# Changing a nanobody against DnaJ

The starting design is a nanobody modelled against the bacterial molecular chaperone DnaJ. All structures and binding effects here are computed predictions, not measurements.

Target sequence: MSEAKIAQFLALKEAHPQSEMPRWTLATTYAELGRHDEAIAEFQALISMKPDYCVAYLHMGSSLLEADRPEDAIEVLEQARQLAIDQSHTAPRQEAEMLLEQAREELE

Starting design: QVQLVESGGGLVRPGGSLRLSCAASGSTSSISTMGWYRQAPGKQRELVARIFSDGLSPYADSVKGRFTISRDNAKNAVYLQMNSLKPEDTAVYYCNALDKFLDDDGYWGQGTQVTVSS

Predicted starting complex, target first:
């Protein structure tokens, strides 16, 4: 069950505060459940641990859009786009650009 | 560490439908998002649709309203339902998956050909 999974990974996060894996699992589980603010908090923690973590910015941007926060999503997704450019990765750049287009449409 | 296998391509008349499948195997717990790209002859590969863990599914403008991406997490699979197909949808369709822990272009399948022709 999702609550047992959350409890398990909350315990792993407390036991291993420098590990990315428990936070990833919590973030994606919260996102799947529609608990977007909790997902955003875990993605923010991942970004704080690794500021050049392009894929974490992409997921945080997605959760911000689902939470009806398109202005915040644009800020995060522009960072994801720039990181993908700096790292020469085409797929994550295109994904950031597609999400940015959606975010801007939601503001207009 | 992750292998992606596409299937479901083929020849179809304009207005027809196809459903593409992409099955992931290997270290699938490392996958963050999955999506579909396509490459038509003489063109660059373009992103068609993506699906995120929260269910958000952005689409290219050229396919909105006609294509639907979905996933089955139990099977580690993603699908692309393509309706109202047009000749300009003719392309090789590629499944892509991004890794949670590697900042790269992720994993790619070998592609499946979709041909929309009279």
């Amino acid at each position: 069950m999702s609550e047992a999974k959350i409890a398990q990974f909350l315990a792993l996060k407390e036991a291993h505060p420098q590990s990315e894996m428990p936070r990833w699992t919590l973030a994606t589980t919260y996102a799947e459940l529609g608990r977007h603010d909790e997902a955003i908090a875990e993605f923010q923690a991942l970004i704080s641990m690794k500021p050049d973590y392009c894929v974490a910015y992409l997921h945080m941007g997605s959760s911000l859009l689902e939470a009806d926060r398109p202005e915040d999503a644009i800020e995060v997704l522009e960072q994801a786009r720039q990181l993908a450019i700096d790292q020469s990765h085409t797929a994550p750049r295109q994904e950031a650009e597609m999400l940015l287009e959606q975010a801007r449409e939601e503001l207009e | 560490q992750v292998q992606l296998v596409e299937s479901g391509g083929g020849l179809v008349r304009p207005g027809g439908s196809l459903r593409l499948s992409c099955a992931a195997s290997g270290s699938t717990s490392s996958i963050s998002t999955m999506g579909w790209y396509r490459q038509a002859p003489g063109k660059q590969r373009e992103l068609v649709a993506r699906i995120f863990s929260d269910g958000l599914s952005p689409y290219a403008d050229s396919v909105k309203g006609r294509f639907t991406i979905s996933r089955d997490n139990a099977k580690n699979a993603v699908y692309l339902q393509m309706n109202s197909l047009k000749p300009e949808d003719t392309a090789v369709y590629y499944c892509n998956a991004l890794d949670k822990f590697l900042d790269d272009d992720g994993y790619w399948g070998q592609g499946t050909q979709v041909t929309v022709s009279s």

Residues are numbered sequentially along each chain, not by an antibody scheme.

The binder sits on a largely helical surface. Its CDR1 rests on target His59, while CDR2 covers target Leu58, Ser62, Leu65, Glu66 and Leu99. CDR3 reaches target Met21, Trp24, Tyr53 and the stretch from His89 to Pro92. Binder Arg50 forms a salt bridge with target Glu95, and framework Lys64 forms another with target Glu105.

Each variant is built from, and compared with, the best design so far, called the working design.

## F52L and D104R

Binder Phe52, in CDR2, packs against target Leu58, Ser62 and Leu99, while Asp104, in CDR3, only grazes target His89 and Pro92. Following both changes, predicted affinity decreases relative to the working design.

Leu52 loses target Leu58, and Arg104 stays peripheral. Leucine may fill this patch less well than an aromatic ring, though the two changes cannot be separated here. Neither is kept.

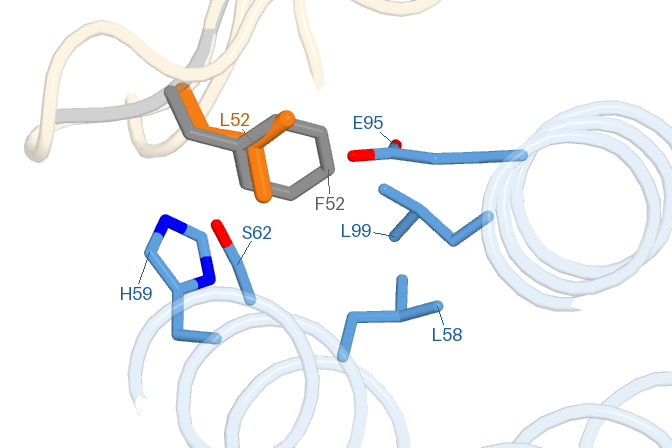
F52L near target Leu58, Ser62 and Leu99, with the old side chain gray, the new one orange and target residues blue. Here and below, any dashes link polar atoms that lie close in one sampled model; the text follows the consensus of the predictions, so the two can differ.

## L56D and D103R

Binder Leu56, in CDR2, lies against target Ser62, Leu65 and Glu66. The backbone of Asp103, in CDR3, hydrogen-bonds to target His89. Compared with the working design, the variant shows a large loss of predicted affinity.

No reliable pose emerges. Aspartate would put a negative charge beside target Glu66, but the bulk and reversed charge of Arg103 could also be responsible. Both are dropped.

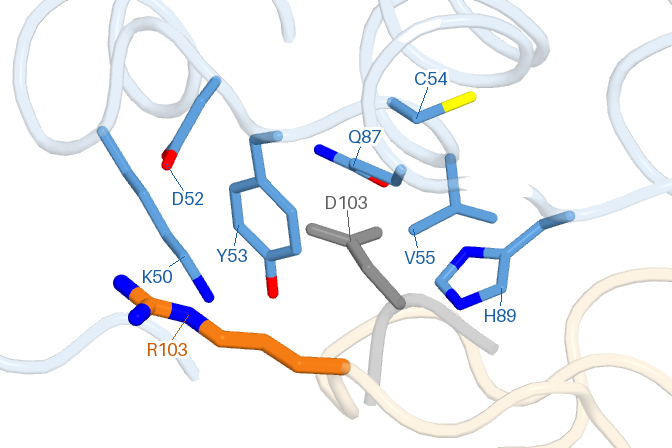
D103R, overlaid on the earlier pose, near target Tyr53, Cys54, Val55 and His89.

## S32I

Binder Ser32, in CDR1, rests against target His59. Per the model, isoleucine here lowers affinity sharply.

The variant has no dependable placement. A larger, branched side chain may be hard to accommodate in this design, but no contacts are available to confirm that. Ser32 stays.

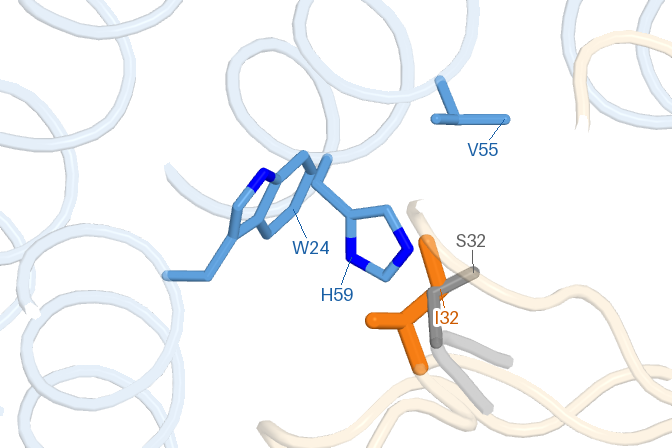
S32I near target Trp24, Val55 and His59.

## D105E

Binder Asp105, in CDR3, packs on target His89 and Ala91 and hydrogen-bonds to the backbone of target Thr90 and Ala91. The predicted effect of glutamate on binding is strongly unfavorable.

The model cannot settle on a pose. Since the charge is unchanged, reach is the likely problem: an extra methylene could carry the carboxylate past its backbone partners. Asp105 stays.

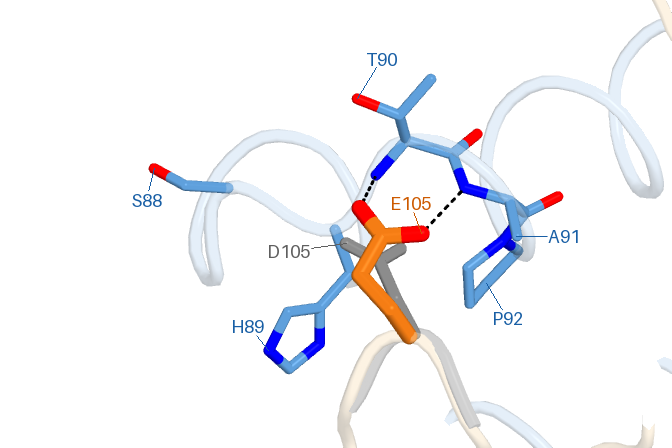
D105E near target His89, Thr90 and Ala91.

## D103P and D105G

Both binder aspartates hold the target's His89 to Ala91 stretch, Asp103 through its own backbone and Asp105 through its side chain. Computationally, the variant binds far less favorably than the working design.

Its position on the target is uncertain. Proline restricts the backbone and lacks an amide hydrogen, while glycine removes the carboxylate, so either could undo this attachment. Both are discarded.

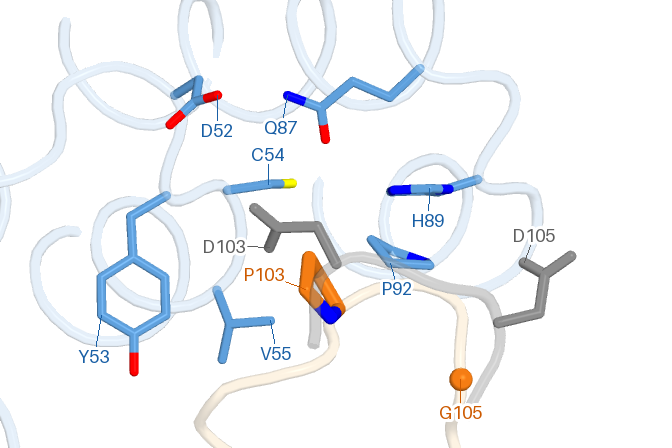
D103P and D105G near target Tyr53, Val55, His89 and Pro92.

## L56I and D99Q

Binder Leu56 contacts target Ser62, Leu65 and Glu66, whereas Asp99, in CDR3, only brushes target Val55. Together, the changes make predicted binding much weaker.

No trustworthy complex results. Isoleucine branches closer to the backbone and may fit poorly, or Asp99 may help shape CDR3. The cause is unresolved, and neither change is kept.

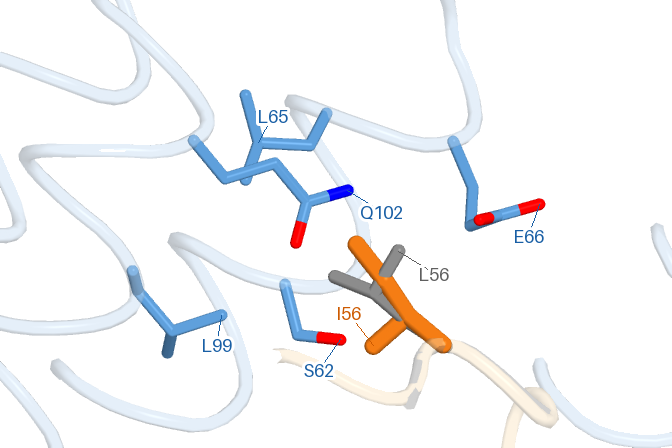
L56I near target Ser62, Leu65, Glu66 and Leu99.

## T33F

Binder Thr33, in CDR1, packs against target His59. With phenylalanine in its place, predicted affinity decreases steeply.

The model finds no convincing arrangement. A phenyl ring is probably too large for the space that threonine occupies. Thr33 stays.

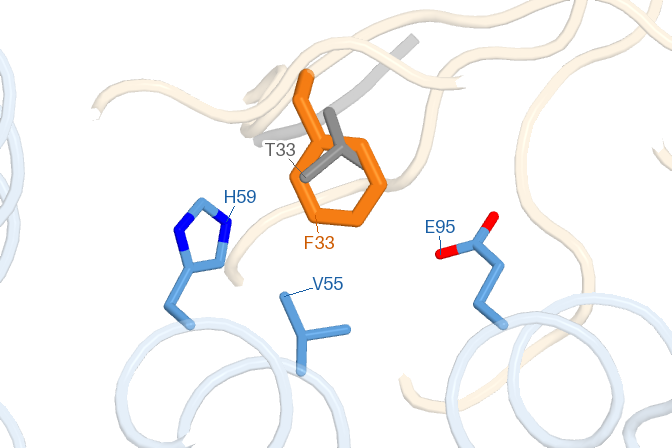
T33F near target Val55, His59 and Glu95.

## L98R

Binder Leu98, in CDR3, lies against target Pro92 and Glu95. Compared with the working design, the binder carrying arginine shows a gain in predicted affinity.

Arg98 still touches target Pro92, adds Val55 and forms a salt bridge with Glu95. Elsewhere, binder Asp103 gains target Cys54, and binder Ser32 loses its packing on target His59. Arginine probably suits the site because its long stem supplies nonpolar contact while its tip pairs with the acid. L98R enters the working design.

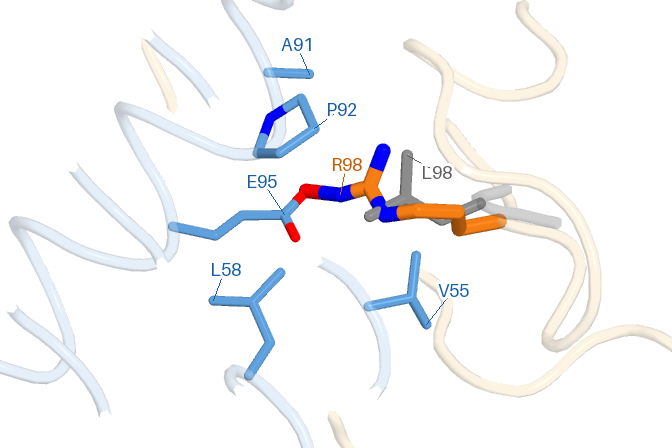
L98R near target Val55, Pro92 and Glu95.

## F52L

In the working design, binder Phe52 packs on target His59, Ser62 and Leu99. Per the model, leucine alone at this position greatly lowers affinity.

Leu52 only skims target Leu58, Ser62 and Leu99. Binder Ser32 loses a hydrogen bond to target His59, and binder Asp54 loses its packing on target Ser62 and its bond to the Ser63 backbone. The ring appears both to fill the patch and to keep its neighbors seated. Phe52 stays.

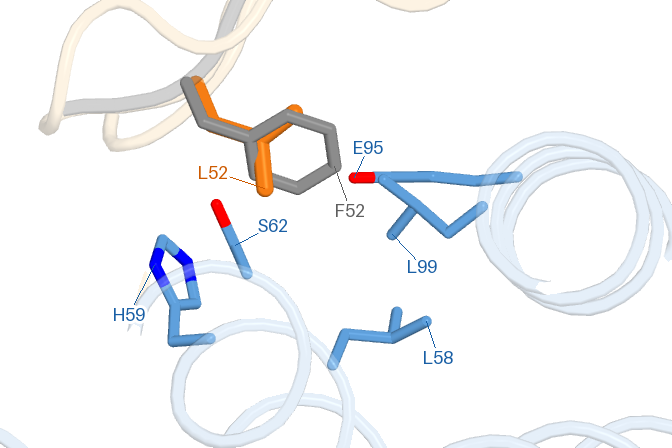
F52L near target Leu58, His59, Ser62 and Leu99.

## R98W

Binder Arg98 touches target Val55 and Pro92 and pairs with Glu95. The computed effect of tryptophan on binding is highly unfavorable.

No pose is well supported. Tryptophan cannot form the salt bridge, but neither could the original leucine, which did have a pose, so the rigid bulk of the indole probably matters too. Arg98 stays.

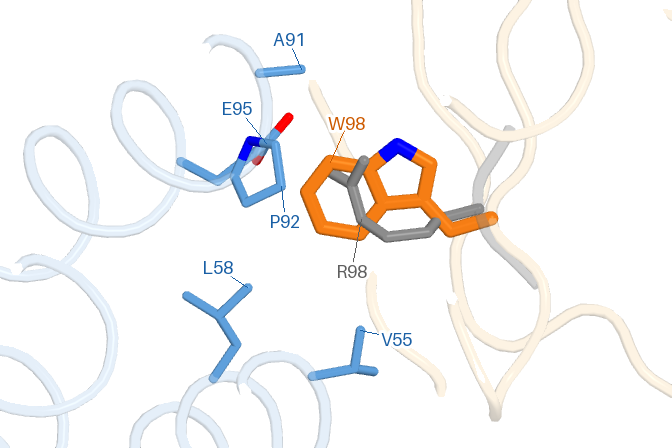
R98W near target Val55, Pro92 and Glu95.

## Y59R and D105R

Binder Tyr59, in CDR2, makes marginal contact with target Met98. Binder Asp105 packs on target His89 and Ala91 and bonds to the Thr90 backbone. Computationally, the double variant binds much less favorably than the working design.

Arg59 remains marginal, and Arg105 finds no lasting partner. Binder Asp104 picks up target His89, but binder Asp103 loses its hydrogen bonds to target Val55 and His89. A loosened CDR3 fits the earlier result at position 105, although Y59R may contribute. Both are dropped.

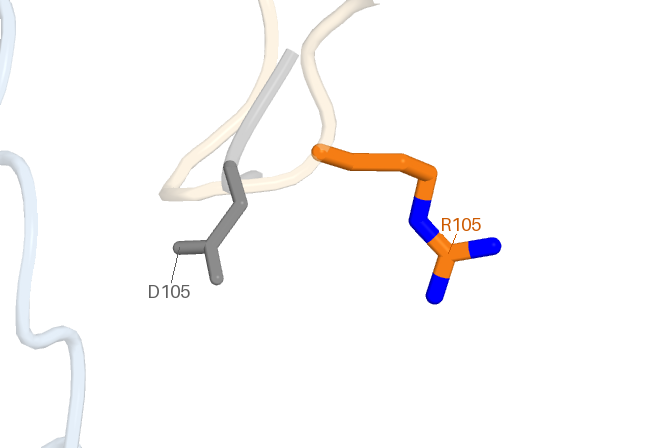
D105R, with the old binder overlaid on the new pose and no target residue close enough to draw.

## L102D

Binder Leu102, in CDR3, has only glancing contact with target Val55. Aspartate makes predicted binding essentially no different.

Asp102 is just as peripheral. Binder Asp103 gains packing on target Val55, while binder Tyr37 loses its bond to the target Ala91 backbone. The side chain at 102 seems to contribute little, and the working design keeps leucine.

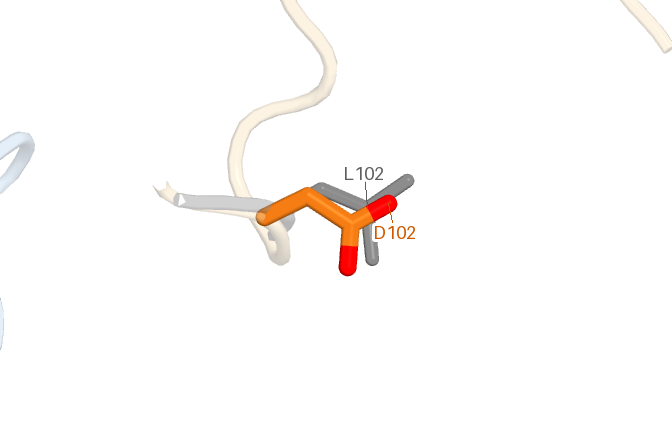
L102D, with no target residue close enough to draw.

## F52E

Binder Phe52 sits against target His59, Ser62 and Leu99. Following the change to glutamate, predicted affinity falls far below that of the working design.

The variant cannot be placed with confidence. Glutamate gives up the ring and would bring a charge into a partly nonpolar patch, likely at a high cost in lost hydration. Phe52 stays.

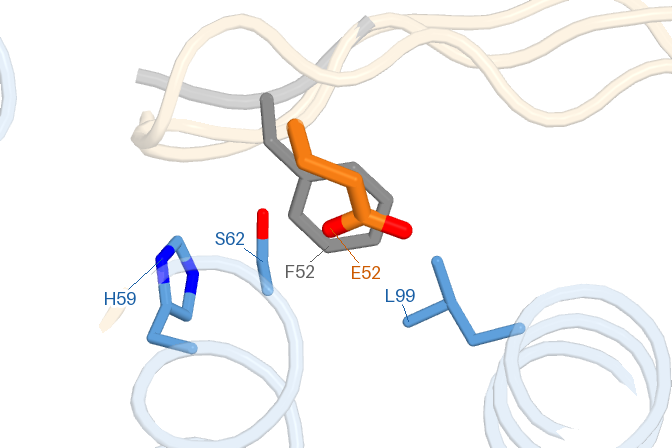
F52E, overlaid on the earlier pose, near target His59, Ser62 and Leu99.

## S32I and K100L

Binder Ser32 now hydrogen-bonds to target His59. Lys100, in CDR3, packs on target Trp24, and its backbone bonds to target Trp24 and Tyr53. Compared with the working design, the variant gains predicted affinity.

Ile32 packs on target Trp24, Thr28 and His59, while Leu100 retains the Trp24 packing and the Tyr53 bond. Binder Tyr37, Arg98 and Phe101 lose contacts with target Ala91, Pro92 and Trp24, respectively.

The two nonpolar side chains plausibly form a better cover for target Trp24. Yet S32I alone fared very poorly in the starting design, so it may depend on Leu100, Arg98 or both. Neither new change can take sole credit, and both are carried forward.

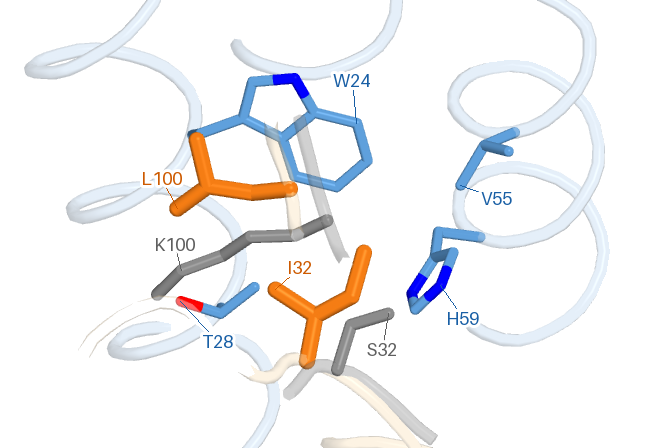
K100L and S32I near target Trp24, Thr28 and His59.

## D54S

Binder Asp54, in CDR2, packs on target Ala31, Ser62 and Glu66 and hydrogen-bonds to Ser62 and the Ser63 backbone. Per the model, serine here boosts affinity.

Ser54 keeps the bond to target Ser62 and the packing on Ser62 and Glu66. Binder Phe52 gains target Leu58, and binder Ser53 forms a backbone-to-backbone bond with target Glu32. Removing a negative charge beside target Glu66 probably eases repulsion and lets the loop settle. D54S joins the working design.

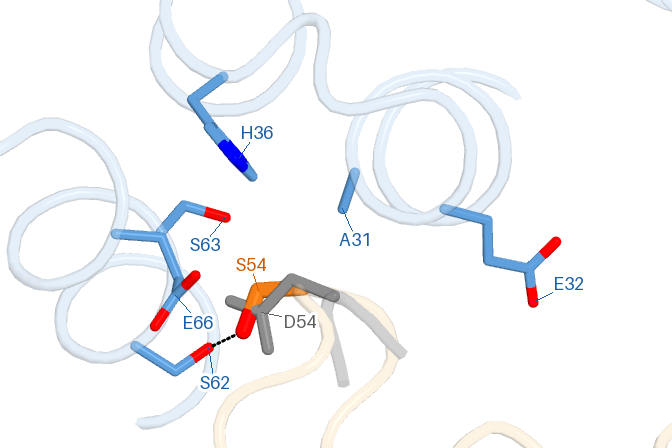
D54S near target Glu32, Ser62, Ser63 and Glu66.

## F52L and L100S

Binder Phe52 now contacts target Leu58, His59, Ser62 and Leu99. Binder Leu100 packs on target Trp24, with its backbone bonded to target Tyr53. The pair's predicted effect on binding is strongly unfavorable.

Leu52 loses target Leu58 and His59, while Ser100 keeps leucine's partners with less nonpolar surface. New contacts from binder Ser53 to target His59 and binder Leu56 to target Gln102 apparently do not compensate. The earlier F52L result makes the missing ring a likely cause, though L100S may add to it. Neither is kept.

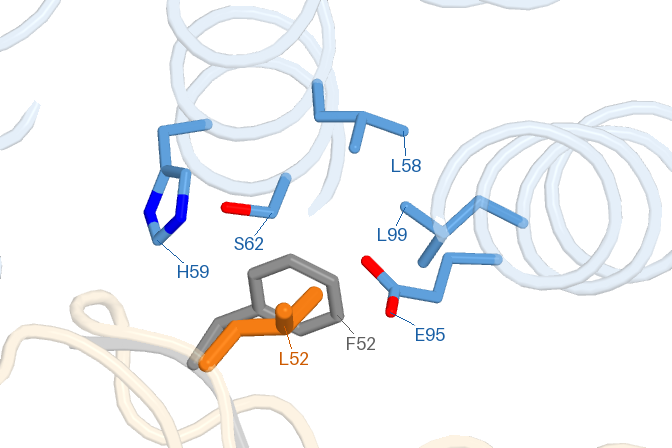
F52L near target Leu58, His59, Ser62 and Leu99.

## L102D

In the updated working design, binder Leu102 still only brushes target Val55. Computationally, the aspartate variant binds comparably.

Asp102 has no persistent contact with the target, again suggesting a position outside the main interface. The change is not adopted.

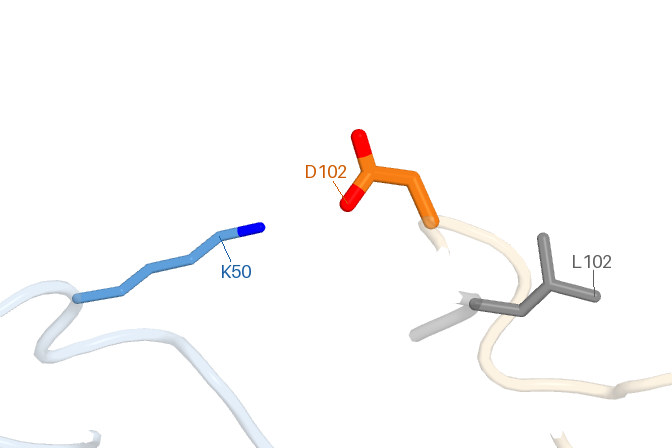
L102D with target Lys50.

## S53L and Y59D

Binder Ser53, in CDR2, packs on target Thr28 and shares a backbone hydrogen bond with target Glu32. Binder Tyr59 lightly touches target Met98. The two changes make predicted binding far weaker.

No credible pose remains. Leucine may crowd the close backbone approach, or aspartate may disturb the binder and add charge near an acidic target helix. Their effects are not separable, and both are dropped.

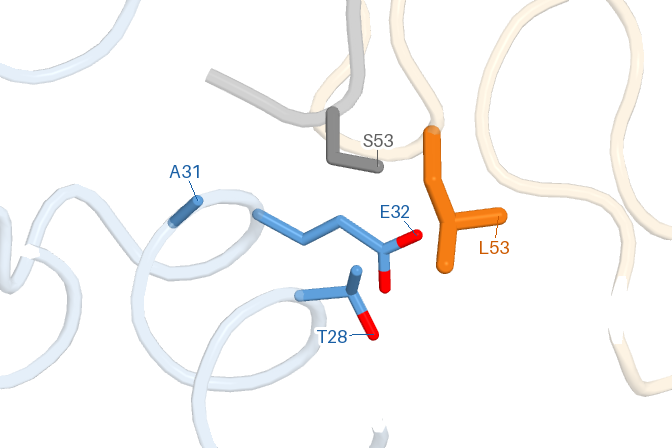
S53L, overlaid on the earlier pose, near target Thr28, Ala31 and Glu32.

## The resulting design

The best design overall carries S32I, D54S, L98R and K100L. Its predicted binding is far better than that of the starting design, and its interface is modelled with confidence.

Final design: QVQLVESGGGLVRPGGSLRLSCAASGSTSSIITMGWYRQAPGKQRELVARIFSSGLSPYADSVKGRFTISRDNAKNAVYLQMNSLKPEDTAVYYCNARDLFLDDDGYWGQGTQVTVSS

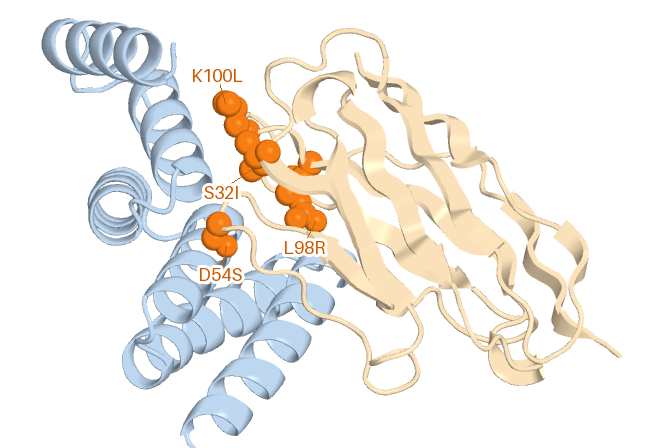
The whole final complex, with the target pale blue, the binder pale orange and side chains that differ from the start as orange spheres.

## What this target wants from a binder

The predictions favor an aromatic ring at binder position 52, covering target Leu58, His59, Ser62 and Leu99, with Leu56 packed alongside. They also favor nonpolar Ile32 and Leu100 around target Trp24, a benefit seen only as a pair and with Arg98 present.

Near the target's acids, the model prefers positive or neutral partners. Binder Arg98 joins Arg50 at target Glu95, and a small, uncharged Ser54 keeps a hydrogen bond beside target Glu66.

Backbone hydrogen bonds appear to call for a precise fit. Binder Asp105 holds target Thr90 and Ala91, and even glutamate is a poor substitute. Binder Asp103 and Ser53 also look worth preserving, although each was changed only alongside another residue. Position 102 accepts leucine or aspartate about equally.

The predictions argue against leucine or glutamate at binder position 52, large rings at 33 or 98, and replacing the short carboxylate at 105.